# Substitutions in a minibinder against UPF0125 protein HD_1828

The target is UPF0125 protein HD_1828 from Haemophilus ducreyi.

Target sequence: MVSESSQIVVEIIYAYPDQYFLKKISLDQPTTIQNVILQSGILAKYTEIDLRINKVGIFSRPAKLTDYVAHGDRIEIYRPLVADPKEIRRKRAAEQAQKA

Starting binder sequence: NAIKIALENLKEKVKEYKKNKKLKKKLLKIIKKLIKKLAEKDTKAIKKYFKKFQKELKKVEEEKGKLSDKEKALLKIADNIFFLFEQQQ

Predicted structure:
């Protein structure tokens, strides 16, 4: 029906082990990953996110915040692999307690 | 445009903050200045007001020894927006 669809539809996801945030966003102009993140509202909702630490990707592949998104992309904000040493120590302690 | 949307979301979070009315008023004023300076494309002023936002929360931390969870959240939201703003410069 509509012969002119200029909208790019992407998904943004932030996953915890047992739950996740998923949102579809319609874009009417070329948009970078960082601008999708900014307009999604995810930063205000998940304040543990720190973009200096959490890496991003598209379909499980690393990406740069300045990369442009394409229609159908799923942008992922990853949990940190390496945080400050205090957080790593707490994570390891929790994992050991869970095994016990 | 995207930075403006993120600042509006931060403003809504600051409106929900009730613990310290004086701080809330200061933070809302700073956000309004940020949105205005963003529309004027005044990069130096934008950086200045982001840092002022951070400084107001640091003053509270110095006075009370710690920030509440809500105050930490407000600071983190602003820090993420500022980081992305600087990436675009």
């Amino acid at each position: 029906m509509v012969s002119e669809s200029s909208q790019i539809v992407v998904e943004i996801i932030y996953a915890y082990p047992d739950q996740y945030f998923l949102k579809k966003i319609s874009l009417d102009q070329p948009t970078t990953i960082q601008n999708v993140i900014l307009q999604s509202g995810i930063l205000a909702k998940y304040t543990e996110i720190d973009l200096r630490i959490n890496k991003v990707g598209i379909f499980s592949r690393p990406a740069k915040l300045t990369d442009y998104v394409a229609h159908g992309d799923r942008i992922e904000i990853y949990r940190p692999l390496v945080a400050d040493p205090k957080e790593i120590r707490r994570k390891r302690a929790a994992e050991q307690a869970q095994k016990a | 445009n995207a930075i403006k949307i993120a600042l509006e979301n931060l403003k809504e979070k600051v409106k929900e903050y009730k613990k310290n009315k004086k701080l809330k008023k200061k933070l809302l004023k700073i956000i309004k200045k940020l949105i205005k300076k963003l529309a004027e494309k005044d990069t130096k002023a934008i950086k200045k007001y982001f840092k002022k936002f951070q400084k107001e929360l640091k003053k509270v931390e110095e006075e009370k020894g710690k920030l509440s969870d809500k105050e930490k959240a407000l600071l983190k939201i602003a820090d993420n927006i500022f980081f992305l703003f600087e990436q675009q410069q």

All structures and effects on binding described here come from computation, not from experiment.

## 1. p.Ala2Gln, p.Ala73Lys, p.Leu84Met

This mutant ranks far worse than the starting binder, which remains the working design. Originally, binder Ala2 in helix 1 rests against target Asn35 and Leu38. In helix 4, binder Ala73 meets target Thr47, and binder Leu84 meets target Gln34, Leu38 and Leu51. The longer side chains may crowd these sites, but the mutant cannot be placed reliably on the target.

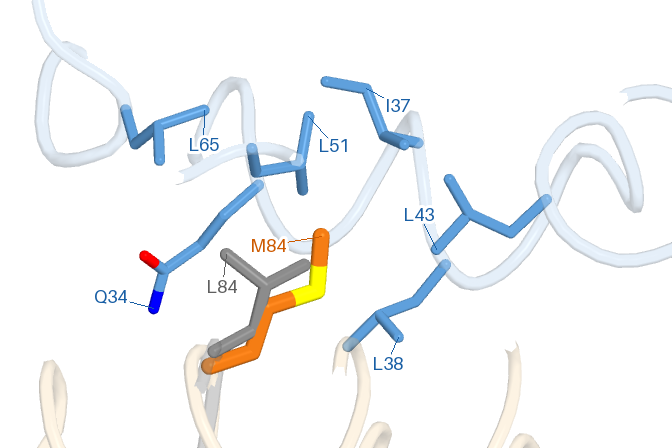
Binder p.Leu84Met near target Gln34, Leu38 and Leu51, with the old side chain gray, the new one orange and target residues blue. Throughout, dashed lines are the polar contacts of just the one model drawn; only those that persist from model to model count as bonds in the text.

## 2. p.Ala2Lys, p.Phe83Trp, p.Gln87Val

The modelled interface deteriorates sharply with these substitutions. Binder Lys2 adds a hydrogen bond to target Gln39, and binder Trp83 extends beyond target Leu51 and Arg52 to Leu65. Binder Val87, like the glutamine before it, only grazes target Gln34. Binder Ile81 loses target Leu38, so the bulkier residues may disturb the fit despite their added contacts.

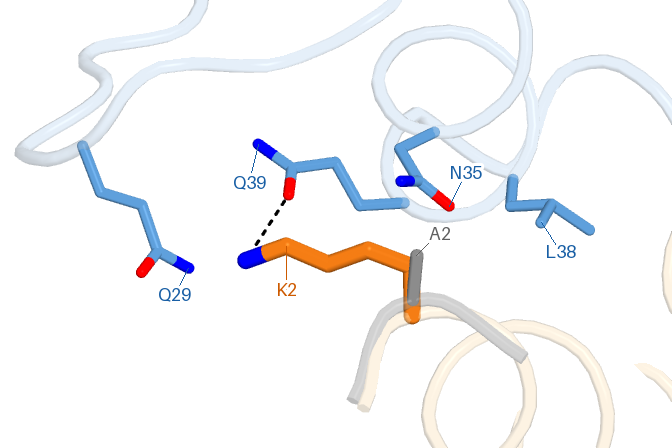
Binder p.Ala2Lys with target Asn35, Leu38 and Gln39.

## 3. p.Gln88Asn

Shortening this amide near the end of helix 4 gives a mutant that scores below the working design. Binder Gln88 hydrogen-bonds to target Asn35, whereas Asn88 bonds to both Gln34 and Asn35. The contacts do not explain the decline.

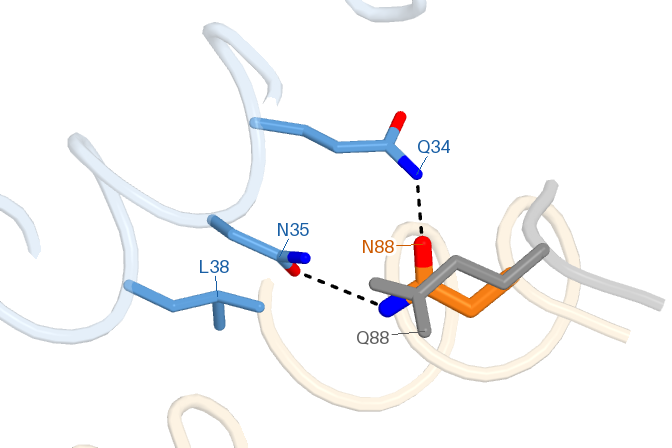
Binder p.Gln88Asn with target Gln34, Asn35 and Leu38.

## 4. p.Ile5Tyr, p.Ala6Pro, p.Ala73Glu

With these substitutions, the mutant is expected to be a much weaker binder. Binder Ile5, Ala6 and Ala73 normally lie against target Gln39, Leu38 and Thr47, respectively, but the mutant's placement is uncertain. Proline lacks the backbone amide hydrogen used in helical bonding and may distort helix 1, although its effect is not isolated.

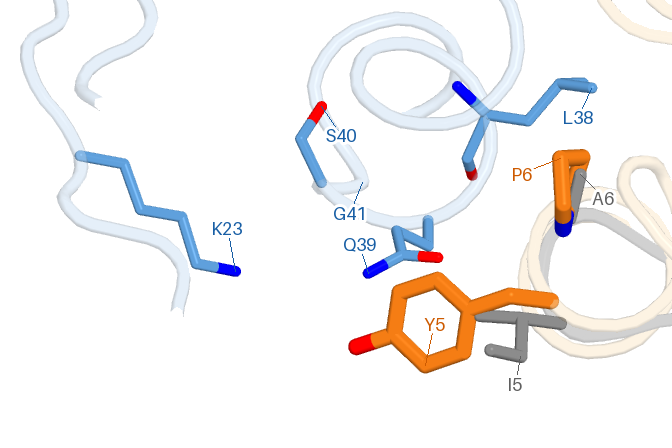
Binder p.Ile5Tyr and p.Ala6Pro, overlaid on the earlier pose, near target Leu38 and Gln39.

## 5. p.Lys76Leu, p.Phe83Ile, p.Gln88Gly

These helix 4 substitutions rank far worse than the working design. Binder Leu76 lies along target Glu48, Ile49 and Asp50 but cannot form the lysine's salt bridge to Asp50. Binder Ile83 still meets target Leu51 and Arg52, while Gly88 gives up the hydrogen bond to target Asn35. A new salt bridge from binder Asp79 to target Arg52 apparently does not compensate.

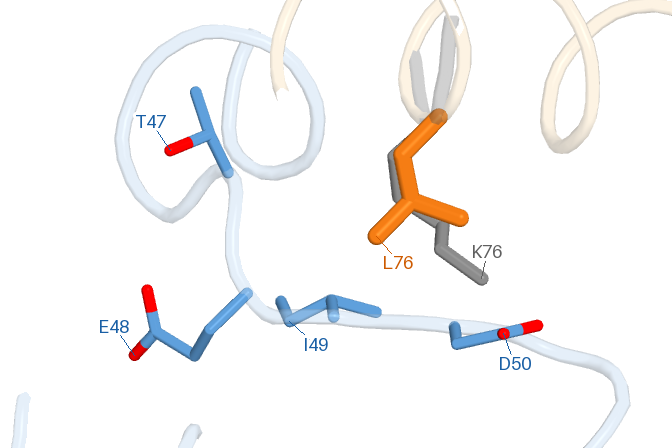
Binder p.Lys76Leu, with the old binder overlaid on the new pose, beside target Thr47, Glu48, Ile49 and Asp50.

## 6. p.Asn80Ser, p.Ile81Ala, p.Phe83Glu

The mutant scores far below the working design and has no dependable binding pose. Binder Asn80 ordinarily touches target Leu43 and Leu51 and hydrogen-bonds to the backbone of target Ile49 and Leu51. Binder Ile81 meets target Leu38, and binder Phe83 covers target Leu51 and Arg52. Shrinking two side chains and charging the third plausibly removes too much cover from the target's leucines.

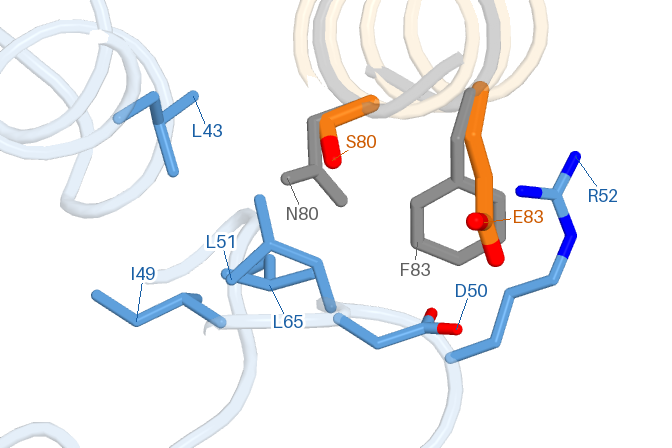
Binder p.Asn80Ser and p.Phe83Glu, overlaid on the earlier pose, near target Leu43, Ile49, Leu51 and Arg52.

## 7. p.Leu84Trp

This substitution alone makes the modelled interface deteriorate severely. Binder Leu84 sits among target Gln34, Leu38 and Leu51, whereas the tryptophan mutant finds no reliable pose. The rigid indole ring is probably too large for this space, even though it is hydrophobic.

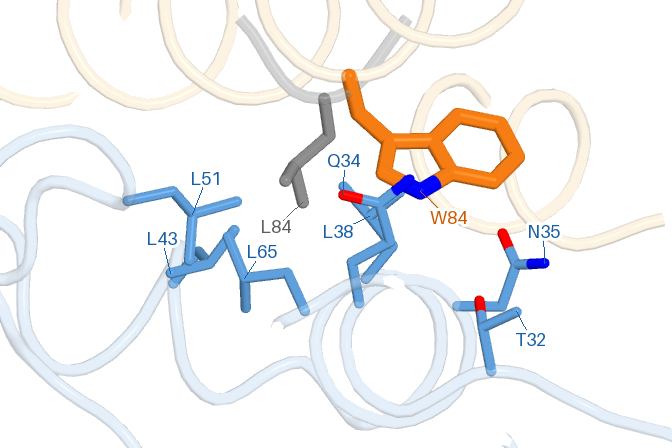
Binder p.Leu84Trp among target Gln34, Leu38, Leu43 and Leu51.

## 8. p.Lys4Arg

The mutant ranks about level with the working design and is not adopted. Neither residue at this helix 1 position contacts the target consistently, and the exchange preserves the positive charge.

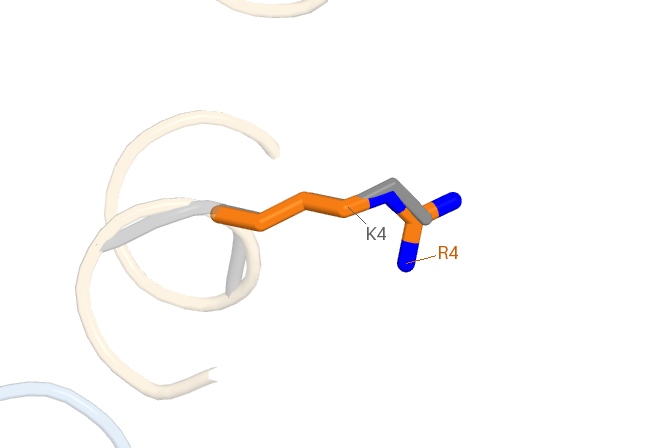
Binder p.Lys4Arg, with the old binder overlaid on the new pose and no target residue close enough to draw.

## 9. p.Asn9Glu, p.Lys13His, p.Gln88Ser

A much weaker binder is predicted for this combination. In helix 1, binder Glu9 settles against target Ala44, which Asn9 only brushes, while binder His13 largely gives up the lysine's contact there. Binder Ser88 loses the hydrogen bond to target Asn35, and the backbone of binder Leu84 gains one to target Gln34. The lost contacts may outweigh the gains, but no substitution can be singled out.

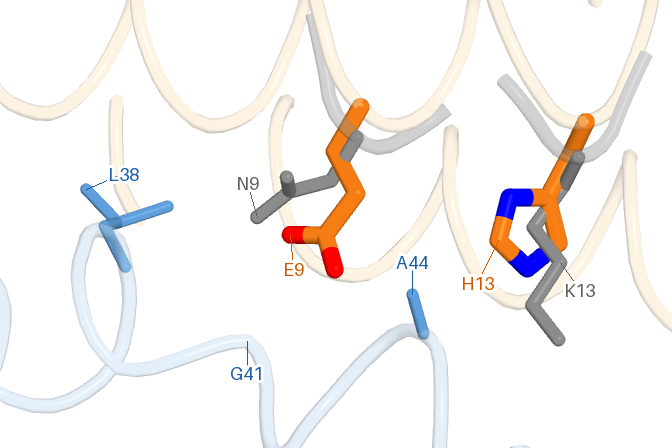
Binder p.Asn9Glu and p.Lys13His with target Leu38, Gly41 and Ala44.

## 10. p.Gln87Leu

The modelled interface improves with this substitution, and the mutant becomes the working design. Binder Gln87 in helix 4 scarcely reaches target Gln34, whereas Leu87 packs against target Leu65 and Thr66. Binder Gln88 also gains a hydrogen bond to target Gln34, and binder Lys76 adds packing against target Asp50. The gain probably comes from replacing a little-used polar group with one that can bury the nonpolar surface of target Leu65.

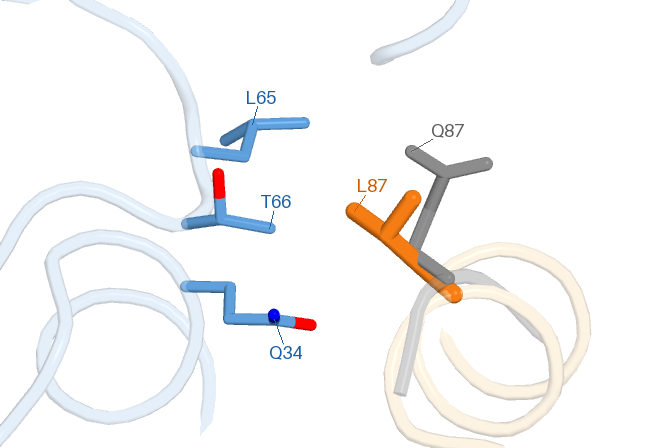
Binder p.Gln87Leu with target Gln34, Leu65 and Thr66.

## 11. p.Phe83Gln

This mutant scores far below the new working design. Binder Phe83 covers target Leu51 and Arg52, but Gln83 retains only Arg52. Binder Asn80 also loses its packing against target Leu51, and binder Gln88 its hydrogen bond to target Gln34. The phenyl ring thus appears to shield the leucine and steady neighboring contacts in a way that a flexible amide cannot.

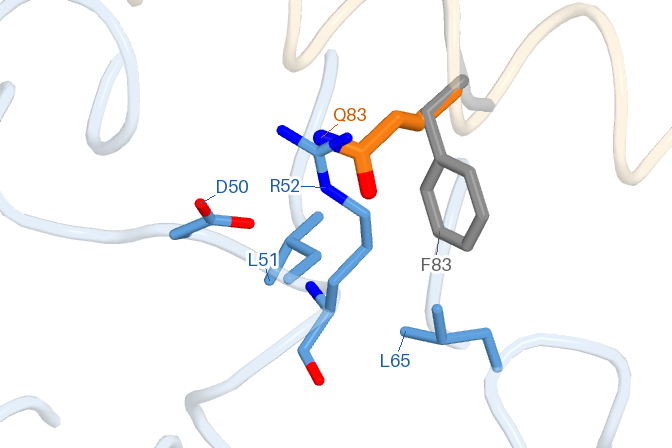
Binder p.Phe83Gln with target Leu51, Arg52 and Leu65.

## 12. p.Asn9Asp, p.Leu84Val, p.Gln88Asn

Together these substitutions are expected to give a stronger binder, and all are carried into the working design. Binder Asp9 stays at the fringe of target Leu38, Gly41 and Ala44. The smaller binder Val84 keeps target Gln34 and Leu38 but releases Leu51, and binder Asn88 preserves the hydrogen bonds to target Gln34 and Asn35. Binder Ile81 and Leu87 lose target Leu38 and Thr66, respectively.

The contacts offer no clear reason for the gain. Because p.Gln88Asn ranks worse alone in mutant 3, either its effect depends on its neighbors or the other substitutions outweigh it.

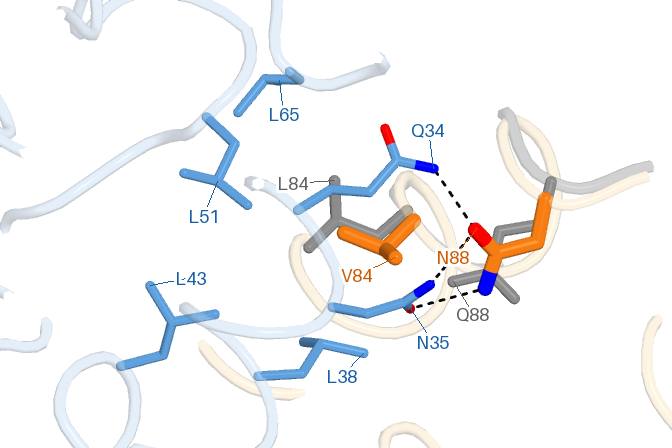
Binder p.Leu84Val and p.Gln88Asn with target Gln34, Asn35, Leu38 and Leu51.

## 13. p.Ala2Ile, p.Asn80Ser, p.Phe83Met

The combination ranks far worse than the working design, and its position on the target is unresolved. It adds a branched side chain where binder Ala2 meets target Asn35 and Leu38. It also removes the binder's Asn80 amide and Phe83 ring from around target Leu51. Crowding in helix 1 or poorer filling by helix 4 could each contribute.

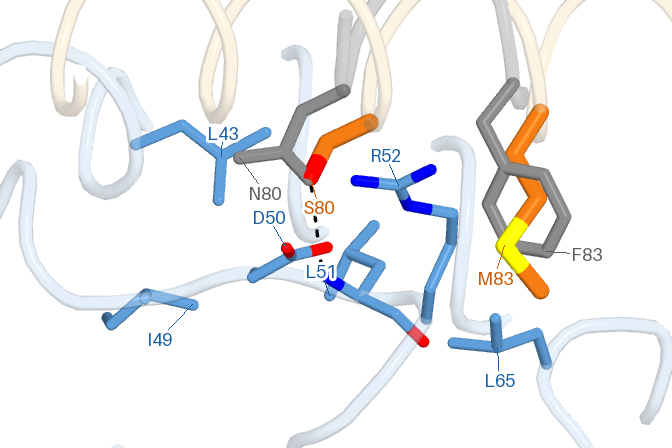
Binder p.Asn80Ser and p.Phe83Met near target Leu43, Ile49, Leu51 and Arg52.

## 14. p.Lys76Ala, p.Ile77Leu, p.Val84Leu

With these substitutions the modelled interface deteriorates. Binder Ala76 touches target Thr47 but forfeits the salt bridge to Asp50, and binder Leu77 shifts from target Ala44 and Thr47 to Leu43 and Ala44. Binder Leu84 regains target Leu51, while binder Asn80 loses its packing there and binder Asn88 its bond to target Asn35. As in mutant 5, the missing charge pair is a plausible but unseparated cause.

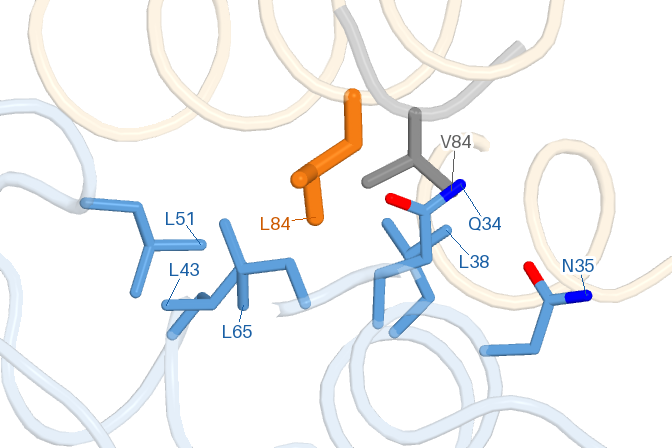
Binder p.Val84Leu with target Gln34, Asn35, Leu38 and Leu51.

## 15. p.Ile5Phe, p.Asn80Met, p.Phe83Arg

This mutant is predicted to bind much more weakly than the working design. Binder Phe5 keeps target Gln39, but binder Ala2 and Ile3 lose target Leu38. Binder Met80 meets target Leu43 and Asp50 without the asparagine's backbone hydrogen bonds, and binder Lys76 loses its salt bridge. Binder Arg83 leaves target Leu51 and only skims target Arg52, whose like charge may repel it.

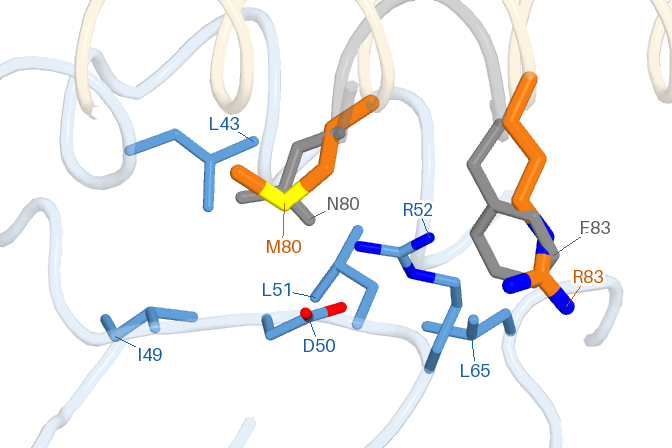
Binder p.Asn80Met and p.Phe83Arg with target Leu43, Asp50, Leu51 and Arg52.

## 16. p.Leu57Met

The ranking is essentially unchanged by this substitution, and the working design is retained. Binder position 57 lies in helix 3 and has no persistent target contact with either hydrophobic side chain.

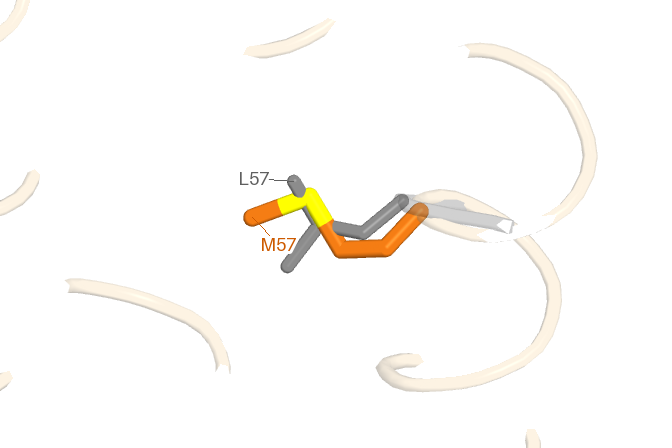
Binder p.Leu57Met, with no target residue near enough to draw.

## 17. p.Lys18Arg, p.Ile35Leu, p.Ile77Val

These conservative substitutions score on a par with the working design and are not kept. Binder positions 18, in a loop, and 35, in helix 2, make no lasting target contact. Binder Val77 keeps target Thr47 but loses Ala44, whose backbone gains a hydrogen bond from binder Lys13. Position 77 therefore seems to tolerate a slightly smaller side chain.

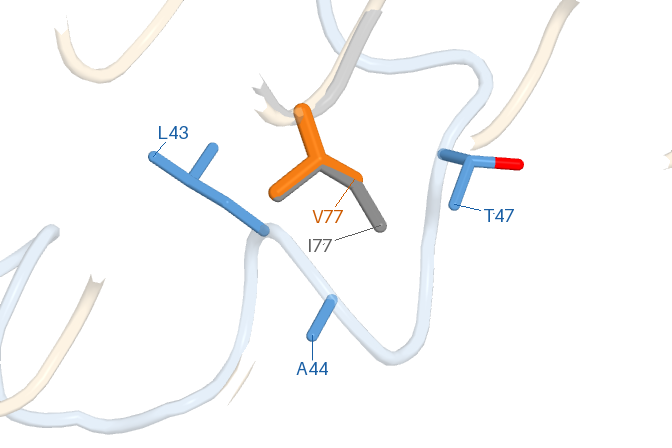
Binder p.Ile77Val with target Leu43, Ala44 and Thr47.

## 18. p.Asn80Met

On its own, this substitution leaves the expected binding strength about the same, and Asn80 is retained. Binder Met80 gives up the hydrogen bonds to the target backbone but packs against target Leu43, Asp50 and Leu51. Binder Lys76 gains a hydrogen bond to the backbone of target Thr47, and binder Asp79 a salt bridge to target Arg52. These contacts may offset the loss, which suggests that the decline in mutant 15 involves its other substitutions.

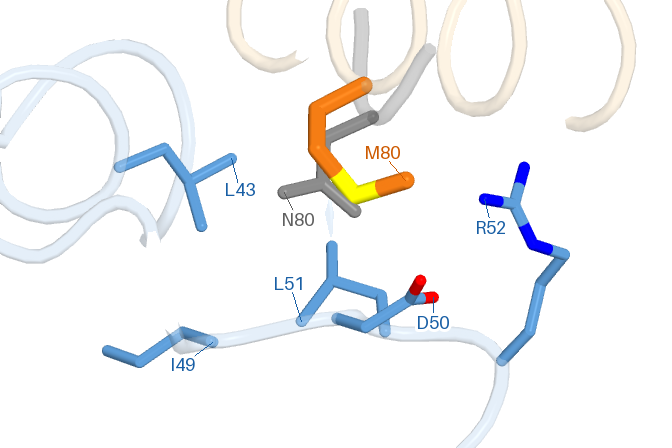
Binder p.Asn80Met with target Leu43, Ile49, Asp50, Leu51 and Arg52.

## Final design and target preferences

The best design is mutant 12, which carries p.Asn9Asp, p.Leu84Val, p.Gln87Leu and p.Gln88Asn. It ranks better than the starting binder, and its interface is predicted with confidence.

Final binder sequence: NAIKIALEDLKEKVKEYKKNKKLKKKLLKIIKKLIKKLAEKDTKAIKKYFKKFQKELKKVEEEKGKLSDKEKALLKIADNIFFVFELNQ

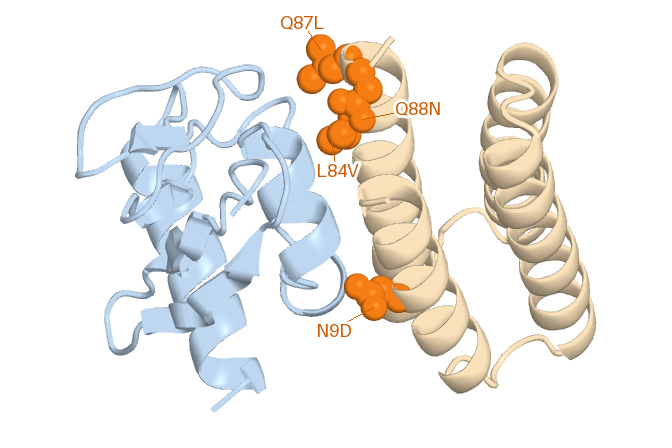
The final complex, with the target pale blue, the binder pale orange and side chains that differ from the start shown as orange spheres.

The predictions favor nonpolar cover for the target's leucines, supplied largely by binder helix 4. Binder position 83 suits phenylalanine over target Leu51 and Arg52, and every mutant replacing it ranks far worse, though only glutamine is tested alone. Position 84 suits a modest aliphatic residue, valine or leucine, against target Gln34 and Leu38. Position 87 favors leucine against target Leu65, the only improvement traced to a single substitution.

Around these sites, the favored designs keep binder Lys76 paired with target Asp50 and an amide at binder position 88 beside target Gln34 and Asn35. Binder position 80 accepts either hydrogen-bonding asparagine or space-filling methionine, and position 77 accepts isoleucine or valine against target Thr47. Binder Ala2, Ile3, Ile5 and Ala6 line target Asn35, Leu38 and Gln39, while binder Ala73 meets target Thr47.

The predictions argue most directly against tryptophan at binder position 84 and a polar residue at 83. Enlarging the binder's interface alanines, placing serine at 80 and removing Lys76 also appear unfavorable, although that evidence comes only from combined substitutions.